The target is an Impact N-terminal domain-containing protein from Bacteroidota.

Target sequence: MEIKDTYKTITKASSETLFKDRGSKFFGYAFPVVDEEEIKVCIEALRKQHHTARHFCYAWQLGKSYESYRANDDGEPNNSAGMPIYGQLQAFNVTNILVVSVRYFGGTKLGVGGLIQAYKTSAQLALEASKIVEKTIDKEFLLKFEYPEMNTVMRIIKDESLEIINQKMELSCEIKISVRQKDAEKIFSLFENTYKVGIKKLD

Starting nanobody, numbered sequentially rather than by an antibody scheme: QVQLVESGGGLVQVGGSLRLSCVVSGSVDDDDRQGWYRQAPGKRREMVADIYSPDRIIYAGSVKGRFTISRDNAKKTSYLQMNNVKPEDTGVYYCRLDDRRDYWGQGTQVTVSS

Computed backbone of the complex, before any changes:
């Protein structure tokens, strides 16, 4: 079984979207986020922008392996907002993303079923307004060696098409490389078995 | 290959001003997400300012009104203008670019003294 080493995300915030249903307005937003602190800052910014709105419903997915999520109804009936939004994150198969739908009540109650459909639609529109990209999961290694080993190290880097992130060539040599996860063990072993070349995992 | 290089850090007096620069080497899009983060000793790295999109710039509450993030796409450079600095602004400032990969600079030290 091949280990998947990619994930889908966005690299910039979506444009604002607007969905209207029976007088209510649903403003939708998607943000790239990598931790809960960034999520908090994004939501706080929306609360300031929409200072009279009562419902800031959201869901997020975090982790390059999709390892954590949260859905929040923010005063809507239980599971009528956050989970419909999260369902769209799952449908689009994205992570490291926050979707928020800000609702202004329009005078007509939608009922629980109506809210579920409205928040699903609002989240779908925000995700459609996003540029979704696929990224690789990479591992970083630090190579340490002396100048006599330079040709050997550079030949391996070239032969394996490795990406150099940084290098420092002073009295001794350090090169930082990036390797996609599915190749990481092979590359680590290759350098670990290379005469007078040190390799260290950085992440 | 993309590299980020910060500059402009140093010692600054309380209430003073400092401008940090981050030059991006390599091929990047004009509307890529760019931001500034900082880390004080013993604390977690925190967002300072981030250009999430051309129309969405977000600042941490602690710096709002005092710091301004901007970008010069022709020079592939982002800037953090720090005004009215306070002792709590002391730390290592990192620039960030989120593209195909999440890129970070090496950091530049800012020290605010009385």
């Amino acid at each position: 079984m091949e280990i998947k080493d990619t994930y889908k995300t966005i690299t910039k915030a979506s444009s604002e979207t607007l969905f209207k249903d029976r007088g209510s307005k649903f403003f939708g937003y998607a943000f790239p986020v990598v931790d809960e602190e960034e999520i908090k800052v994004c939501i706080e910014a929306l609360r300031k922008q929409h200072h009279t709105a009562r419902h800031f419903c959201y869901a997020w997915q975090l982790g390059k392996s999709y390892e954590s999520y949260r859905a929040n109804d923010d005063g809507e009936p239980n599971n009528s907002a956050g989970m419909p939004i999260y369902g769209q994150l799952q449908a689009f198969n994205v992570t490291n993303i926050l979707v928020v739908s800000v609702r202004y009540f329009g005078g007509t109650k939608l009922g629980v079923g109506g809210l579920i459909q409205a928040y699903k639609t609002s989240a779908q529109l925000a995700l459609e307004a996003s540029k979704i990209v696929e990224k690789t999961i990479d591992k970083e290694f630090l190579l340490k060696f002396e100048y006599p080993e330079m040709n050997t190290v550079m030949r391996i880097i070239k032969d394996e098409s490795l990406e150099i992130i940084n290098q420092k060539m002073e009295l001794s040599c350090e090169i930082k490389i990036s390797v996609r996860q599915k190749d990481a063990e092979k590359i680590f072993s290759l350098f670990e078995n290379t005469y007078k070349v040190g390799i260290k995992k950085l992440d | 290959q993309v590299q980020l290089v910060e500059s402009g850090g140093g010692l600054v007096q309380v209430g003073g001003s400092l401008r940090l620069s981050c030059v991006v080497s390599g091929s990047v899009d004009d509307d890529d997400r760019q931001g500034w983060y900082r880390q004080a000793p013993g604390k977690r790295r925190e967002m300072v300012a981030d250009i999430y999109s051309p129309d969405r710039i977000i600042y941490a509450g602690s710096v709002k009104g005092r710091f301004t993030i901007s970008r010069d796409n022709a020079k592939k450079t982002s800037y953090l203008q720090m005004n009215n600095v306070k002792p709590e602004d002391t730390g290592v400032y990192y620039c960030r670019l989120d593209d195909r990969r999440d890129y970070w600079g090496q950091g530049t030290q800012v020290t605010v003294s009385s």

All structures and effects were computed, not measured, with each effect resting on a model's rating of the predicted interface.

The first mutant carried leucine in place of Arg56, in the nanobody's CDR2, and ranked far worse than the starting design. The arginine had rested against target Phe31 and formed a hydrogen bond with target Gln49. Leucine is shorter and its side chain cannot make such a bond, which may explain why the model found no reliable placement for this mutant. The starting sequence remained the working design.

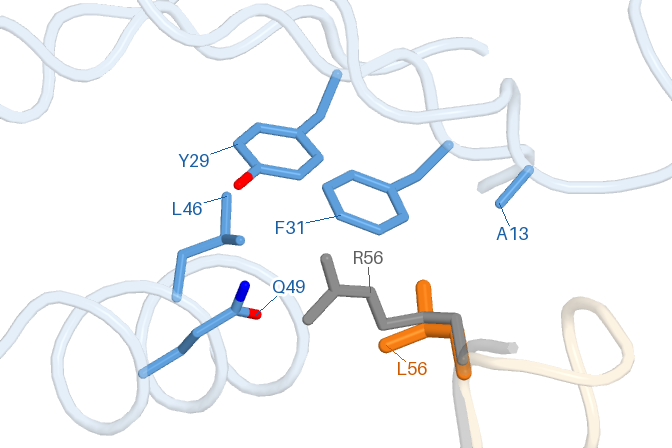
Leucine (orange) in place of Arg56 (gray), with target residues including Phe31 and Gln49 in blue. The close-ups each come from a single predicted structure, whose polar contacts are dashed; the text counts only contacts that most of the models share.

With tyrosine in place of Arg56, the predicted effect was strongly negative. In principle, an aromatic ring could lie against target Phe31 while its hydroxyl bonded to target Gln49, but no convincing complex emerged. The rigid ring probably could not reproduce the reach and geometry of arginine.

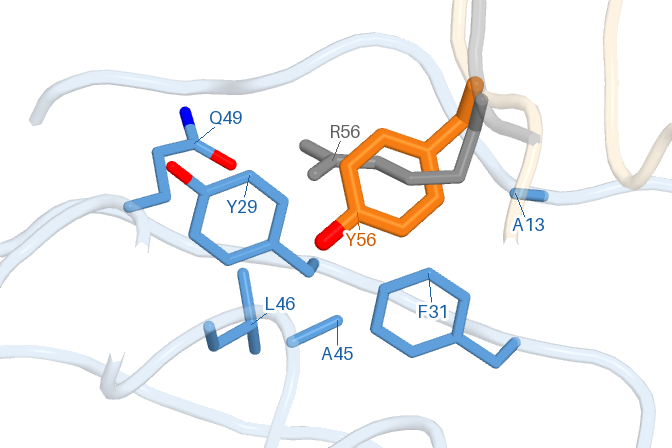
Tyrosine in place of Arg56, near target Tyr29, Phe31, Ala45 and Gln49.

Alanine in place of Arg56 came out far behind in the prediction. The binding mode was again uncertain, and a lone methyl group would be unlikely to reach target Phe31 or Gln49. Since a small replacement fared poorly too, the trouble seemed to be the loss of arginine's interactions more than crowding by its substitutes.

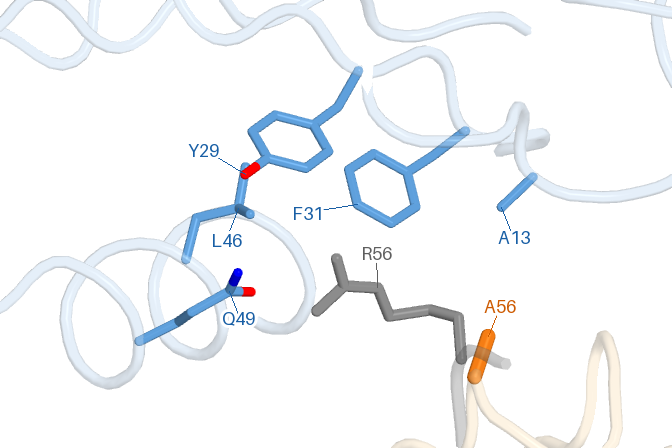
Alanine in place of Arg56, overlaid on the earlier pose beside target Phe31, Leu46 and Gln49.

In CDR1, serine in place of Asp29 was expected to reduce affinity greatly. The aspartate had no consistent partner on the target, yet without it the nanobody could not be positioned with confidence. The contacts did not explain this result, although an effect on the shape of the loop was possible. Asp29 was retained.

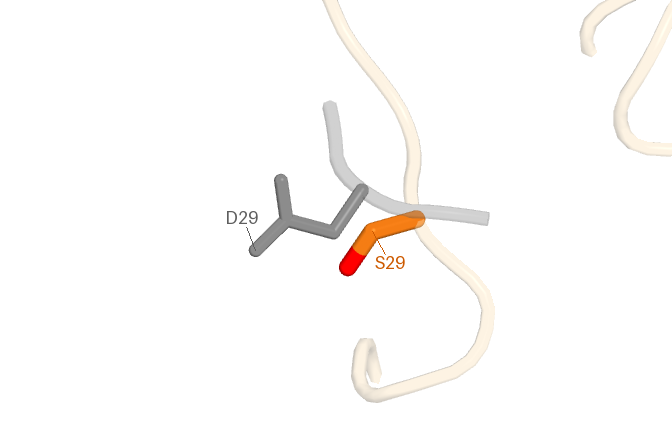
Serine in place of Asp29, with no target residue near enough to be drawn.

Tryptophan in place of Asp31, also in CDR1, was expected to enhance affinity greatly, and this mutant became the working design. Asp31 had lain against target Lys12 and formed a salt bridge with it, whereas the tryptophan made no lasting contact with the target. Its neighbors took over: nanobody Asp30 and Asp32 both paired with the lysine's charge, and Asp32 also settled against it. Meanwhile, nanobody Arg33 lost its hydrogen bond to the backbone of target Pro32 and its salt bridge with target Glu38. The benefit therefore appeared indirect, perhaps arising from a rearrangement of the loop around the bulky new residue.

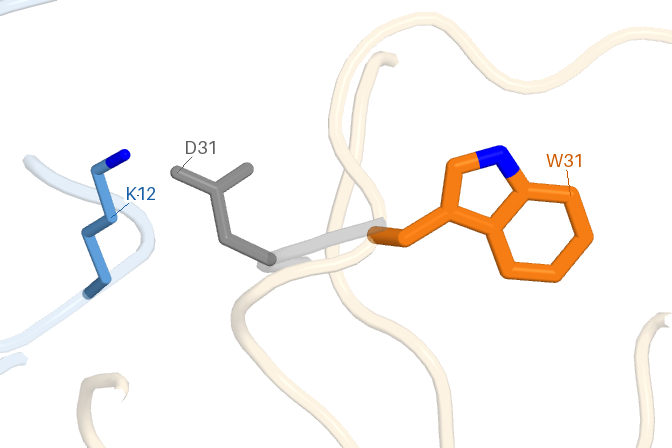
Tryptophan in place of Asp31, shown with target Lys12.

Leucine in place of Arg56 was then tried with Trp31 present, and it ranked far worse than the working design. This time the modelled contacts could be examined. Leucine still lay against target Phe31, but the hydrogen bond to target Gln49 was gone. Nanobody Ser53 also lost touch with target Ala13, while nanobody Ile58 gained contact with target Val41. Nonpolar contact alone seemed insufficient at position 56, where arginine offered both a long hydrocarbon stem and a polar tip.

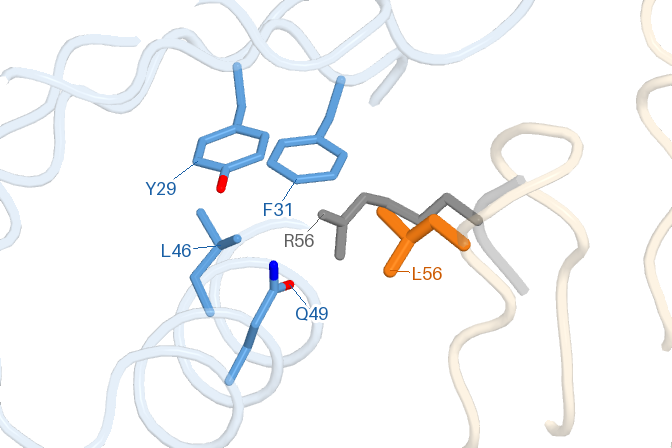
Leucine in place of Arg56, among target Tyr29, Phe31, Leu46 and Gln49.

In CDR3, tyrosine in place of Asp98 left the prediction essentially unchanged. The aspartate had touched target Thr11 and formed a salt bridge with target Lys135. Tyrosine gave up that charge pair, stayed against the threonine and reached the nonpolar target residues Pro32 and Val34. CDR1 adjusted as well: its Asp30 and Asp32 lost their salt bridges with target Lys12, and Asp32 bonded to target Thr11 instead. The new contacts may have roughly offset the lost ones, and the edit was not carried forward.

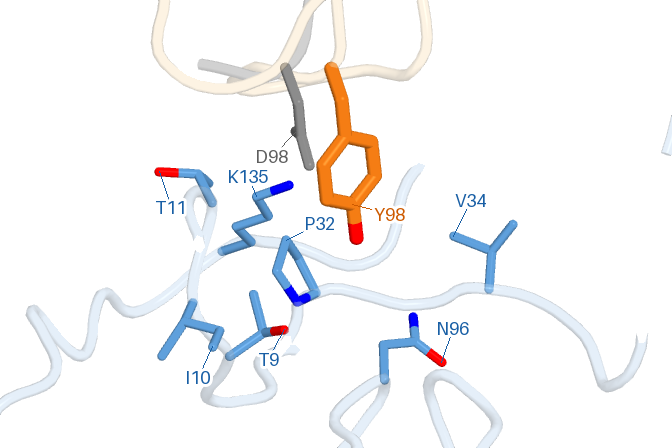
Tyrosine in place of Asp98, with target Thr11, Pro32, Val34 and Lys135.

Asparagine in place of Tyr52, in CDR2, was expected to hurt considerably. The tyrosine had spread across target Phe31, Pro32 and Cys42, a largely nonpolar patch well suited to an aromatic ring. Asparagine preserved the main-chain hydrogen bond with target Ala13 and leaned on that residue, but no longer covered the patch. Nanobody Arg56 also came away from target Phe31, and nanobody Asp99 lost its backbone hydrogen bond to target Lys135. Because the main-chain bond at position 52 survived, the missing ring was the likely cause.

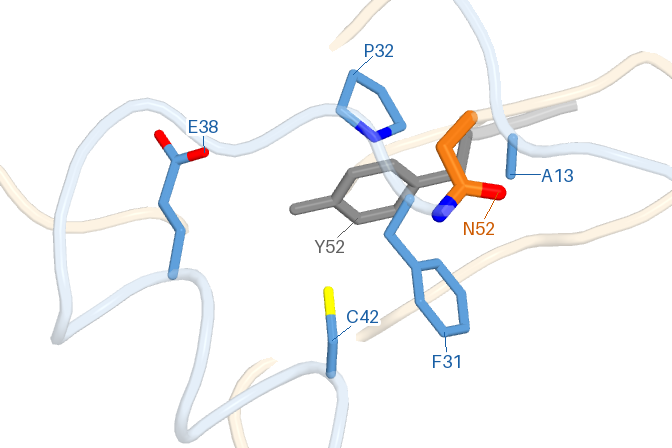
Asparagine in place of Tyr52, beside target Ala13, Phe31, Pro32 and Cys42.

A mutant with glycine in place of Asp32, in CDR1, came out ahead in the prediction. It became the working design, now carrying both Trp31 and Gly32. The aspartate's close contact and salt bridge with target Lys12 disappeared, and glycine only grazed target Thr11 and Lys12. However, nanobody Asp30 gained a backbone hydrogen bond to that lysine and a salt bridge with target Lys131. Nanobody Arg33 exchanged its earlier contacts with target Thr11 for a hydrogen bond between their main chains. Glycine allows backbone angles that other residues resist, and this freedom may have let its neighbors fit the target better.

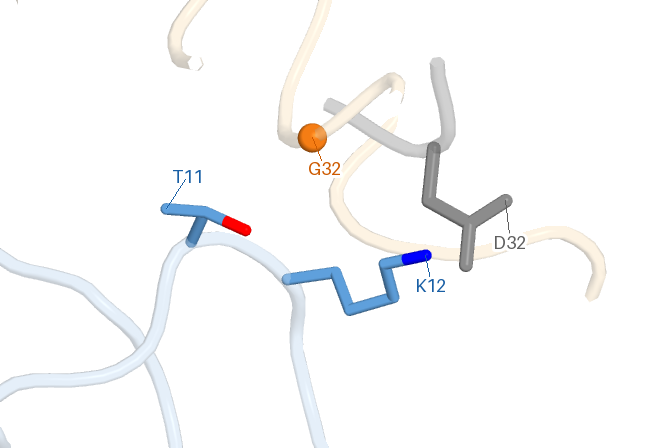
Glycine in place of Asp32, with the two binders overlaid next to target Thr11 and Lys12.

For asparagine in place of Arg33, the next residue in CDR1, the predicted effect was sharply negative. In the working design, the arginine had its main-chain bond with target Thr11 and rested on target Pro32. It also once more bonded to that proline's backbone and paired with target Glu38. The mutant yielded no dependable complex, plausibly because a short, neutral amide could neither span these partners nor complement the glutamate's charge.

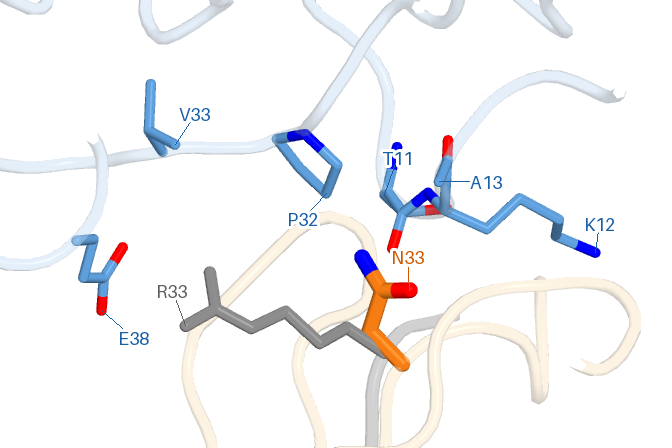
Asparagine in place of Arg33, overlaid on the earlier pose near target Thr11, Pro32 and Glu38.

Asparagine in place of Tyr103, in CDR3, ranked about level with the working design. The tyrosine had lain against target Glu163 and hydrogen-bonded to it, while asparagine found no regular partner. Hydrogen bonds from nanobody Gln1 to the backbone of target Leu162, and from the backbone of nanobody Asp30 to target Lys12, also lapsed. These interactions apparently added little, showing that a visible contact need not be an important one. Tyr103 stayed.

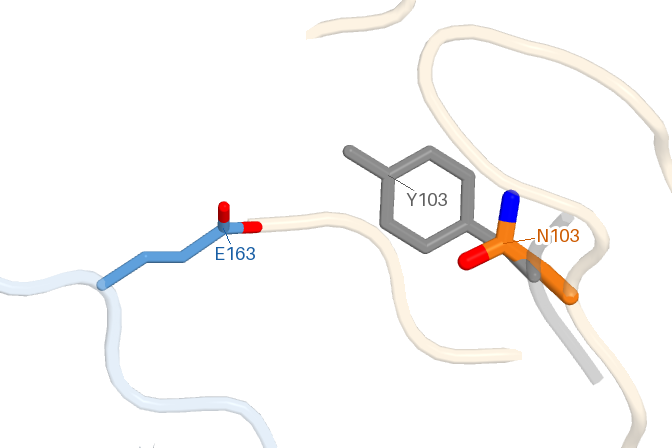
Asparagine in place of Tyr103, shown with target Glu163.

Lysine in place of Arg33 was expected to reduce affinity. It reproduced the arginine's contacts with target Thr11, Pro32 and Glu38, so the explanation probably lay in the surroundings. Target Glu38 lost its salt bridge with nanobody Arg96 and now sat near the like charge of nanobody Asp50, although it gained contact and a hydrogen bond with nanobody Tyr52. Nanobody Asp30 also lost its backbone bond to target Lys12. Arginine's broad guanidinium group may have organized this charged cluster better than lysine's compact amino group, and the edit was set aside.

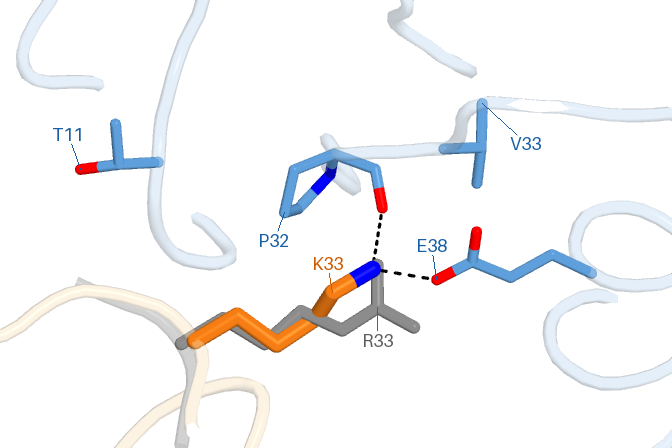
Lysine in place of Arg33, with target Thr11, Pro32, Val33 and Glu38.

Phenylalanine in place of Arg33 fell far behind the working design in the prediction. No trustworthy arrangement of the two proteins was obtained. A ring might suit target Pro32, but this one offered neither a positive charge for target Glu38 nor a side-chain donor for the proline's backbone.

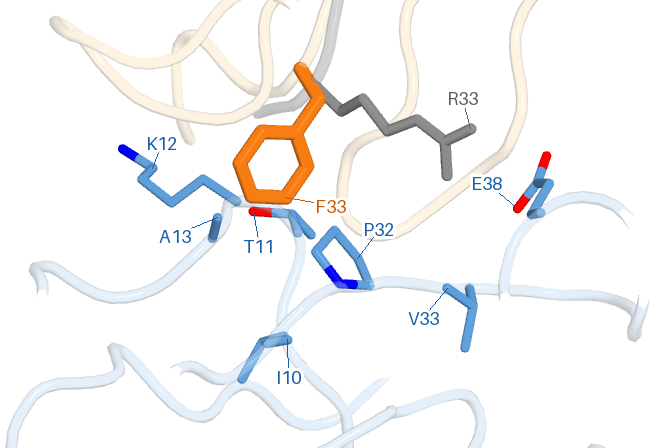
Phenylalanine in place of Arg33, overlaid on the earlier pose among target Thr11, Lys12, Pro32 and Glu38.

Glutamate in place of Arg100, a charge reversal in CDR3, had a negative predicted effect. Both residues merely brushed target Lys135, so direct contacts did not account for the difference. Elsewhere, nanobody Arg44 lost its salt bridge with target Glu37, and nanobody Gln1 and Asp30 lost their hydrogen bonds with target Leu162 and Lys12, respectively. The altered charge may have shifted how the whole nanobody sat. Arg100 was kept.

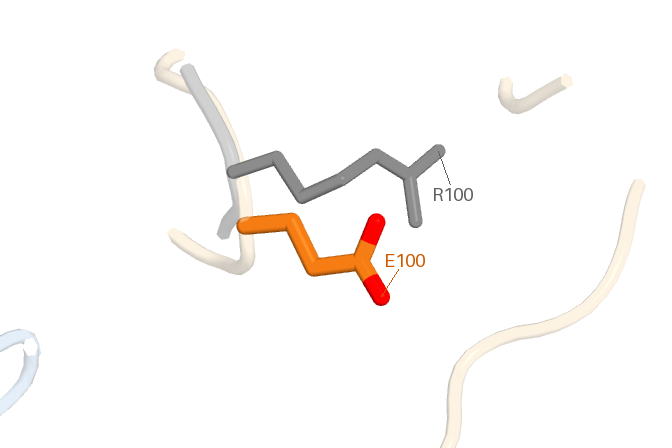
Glutamate in place of Arg100, with no target residue close enough to appear.

Tyrosine in place of Arg33 ranked far worse than the working design. As with phenylalanine, the model could not settle on a binding mode. Adding a hydroxyl to the ring apparently did not replace arginine's flexible reach or its charge pairing with target Glu38.

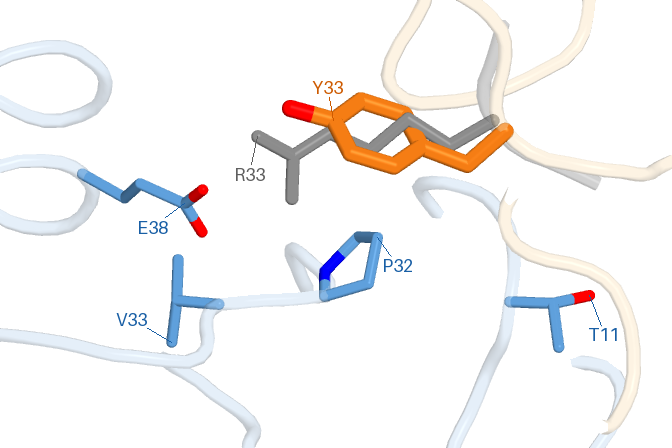
Tyrosine in place of Arg33, overlaid on the earlier pose beside target Thr11, Pro32, Val33 and Glu38.

The best design overall carried tryptophan in place of Asp31 and glycine in place of Asp32. It ranked far better than the starting nanobody, and its interface was predicted with confidence.

Final sequence: QVQLVESGGGLVQVGGSLRLSCVVSGSVDDWGRQGWYRQAPGKRREMVADIYSPDRIIYAGSVKGRFTISRDNAKKTSYLQMNNVKPEDTGVYYCRLDDRRDYWGQGTQVTVSS

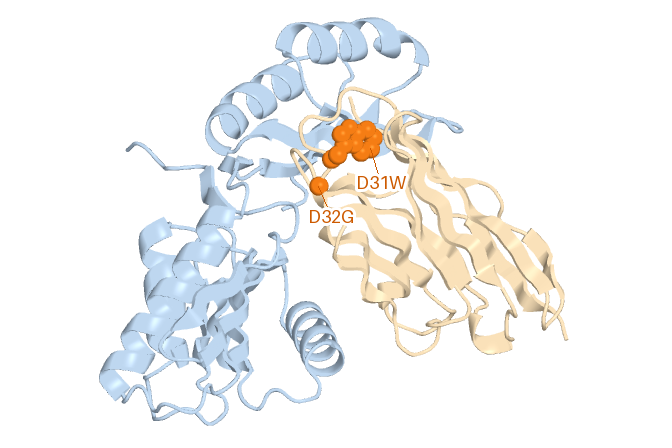
The whole final complex, with the target in pale blue, the nanobody in pale orange and the edits at positions 31 and 32 as orange spheres.

Against this target, the predictions favored a binder anchored by Arg33, Tyr52 and Arg56. Position 33 called for arginine, linking the backbone of target Pro32 to the charge of target Glu38, and even lysine fell short. Position 52 favored an aromatic ring over a small amide on the patch formed by target Phe31, Pro32 and Cys42. Position 56 favored a long side chain with a polar tip, able to meet both target Phe31 and Gln49. Around these, nanobody Met47 and Ile58 covered nonpolar parts of a target helix and nanobody Arg96 paired with target Glu38, although these positions were never edited.

The predicted gains came from tryptophan at 31 and glycine at 32, which scarcely met the target and probably acted through the shape of CDR1. Tyrosine at 98 and asparagine at 103 were tolerated without benefit. The predictions argued against replacing either anchoring arginine, trading the Tyr52 ring for a small polar group, or assuming that residues with little target contact, such as nanobody Asp29 and Arg100, were free to change.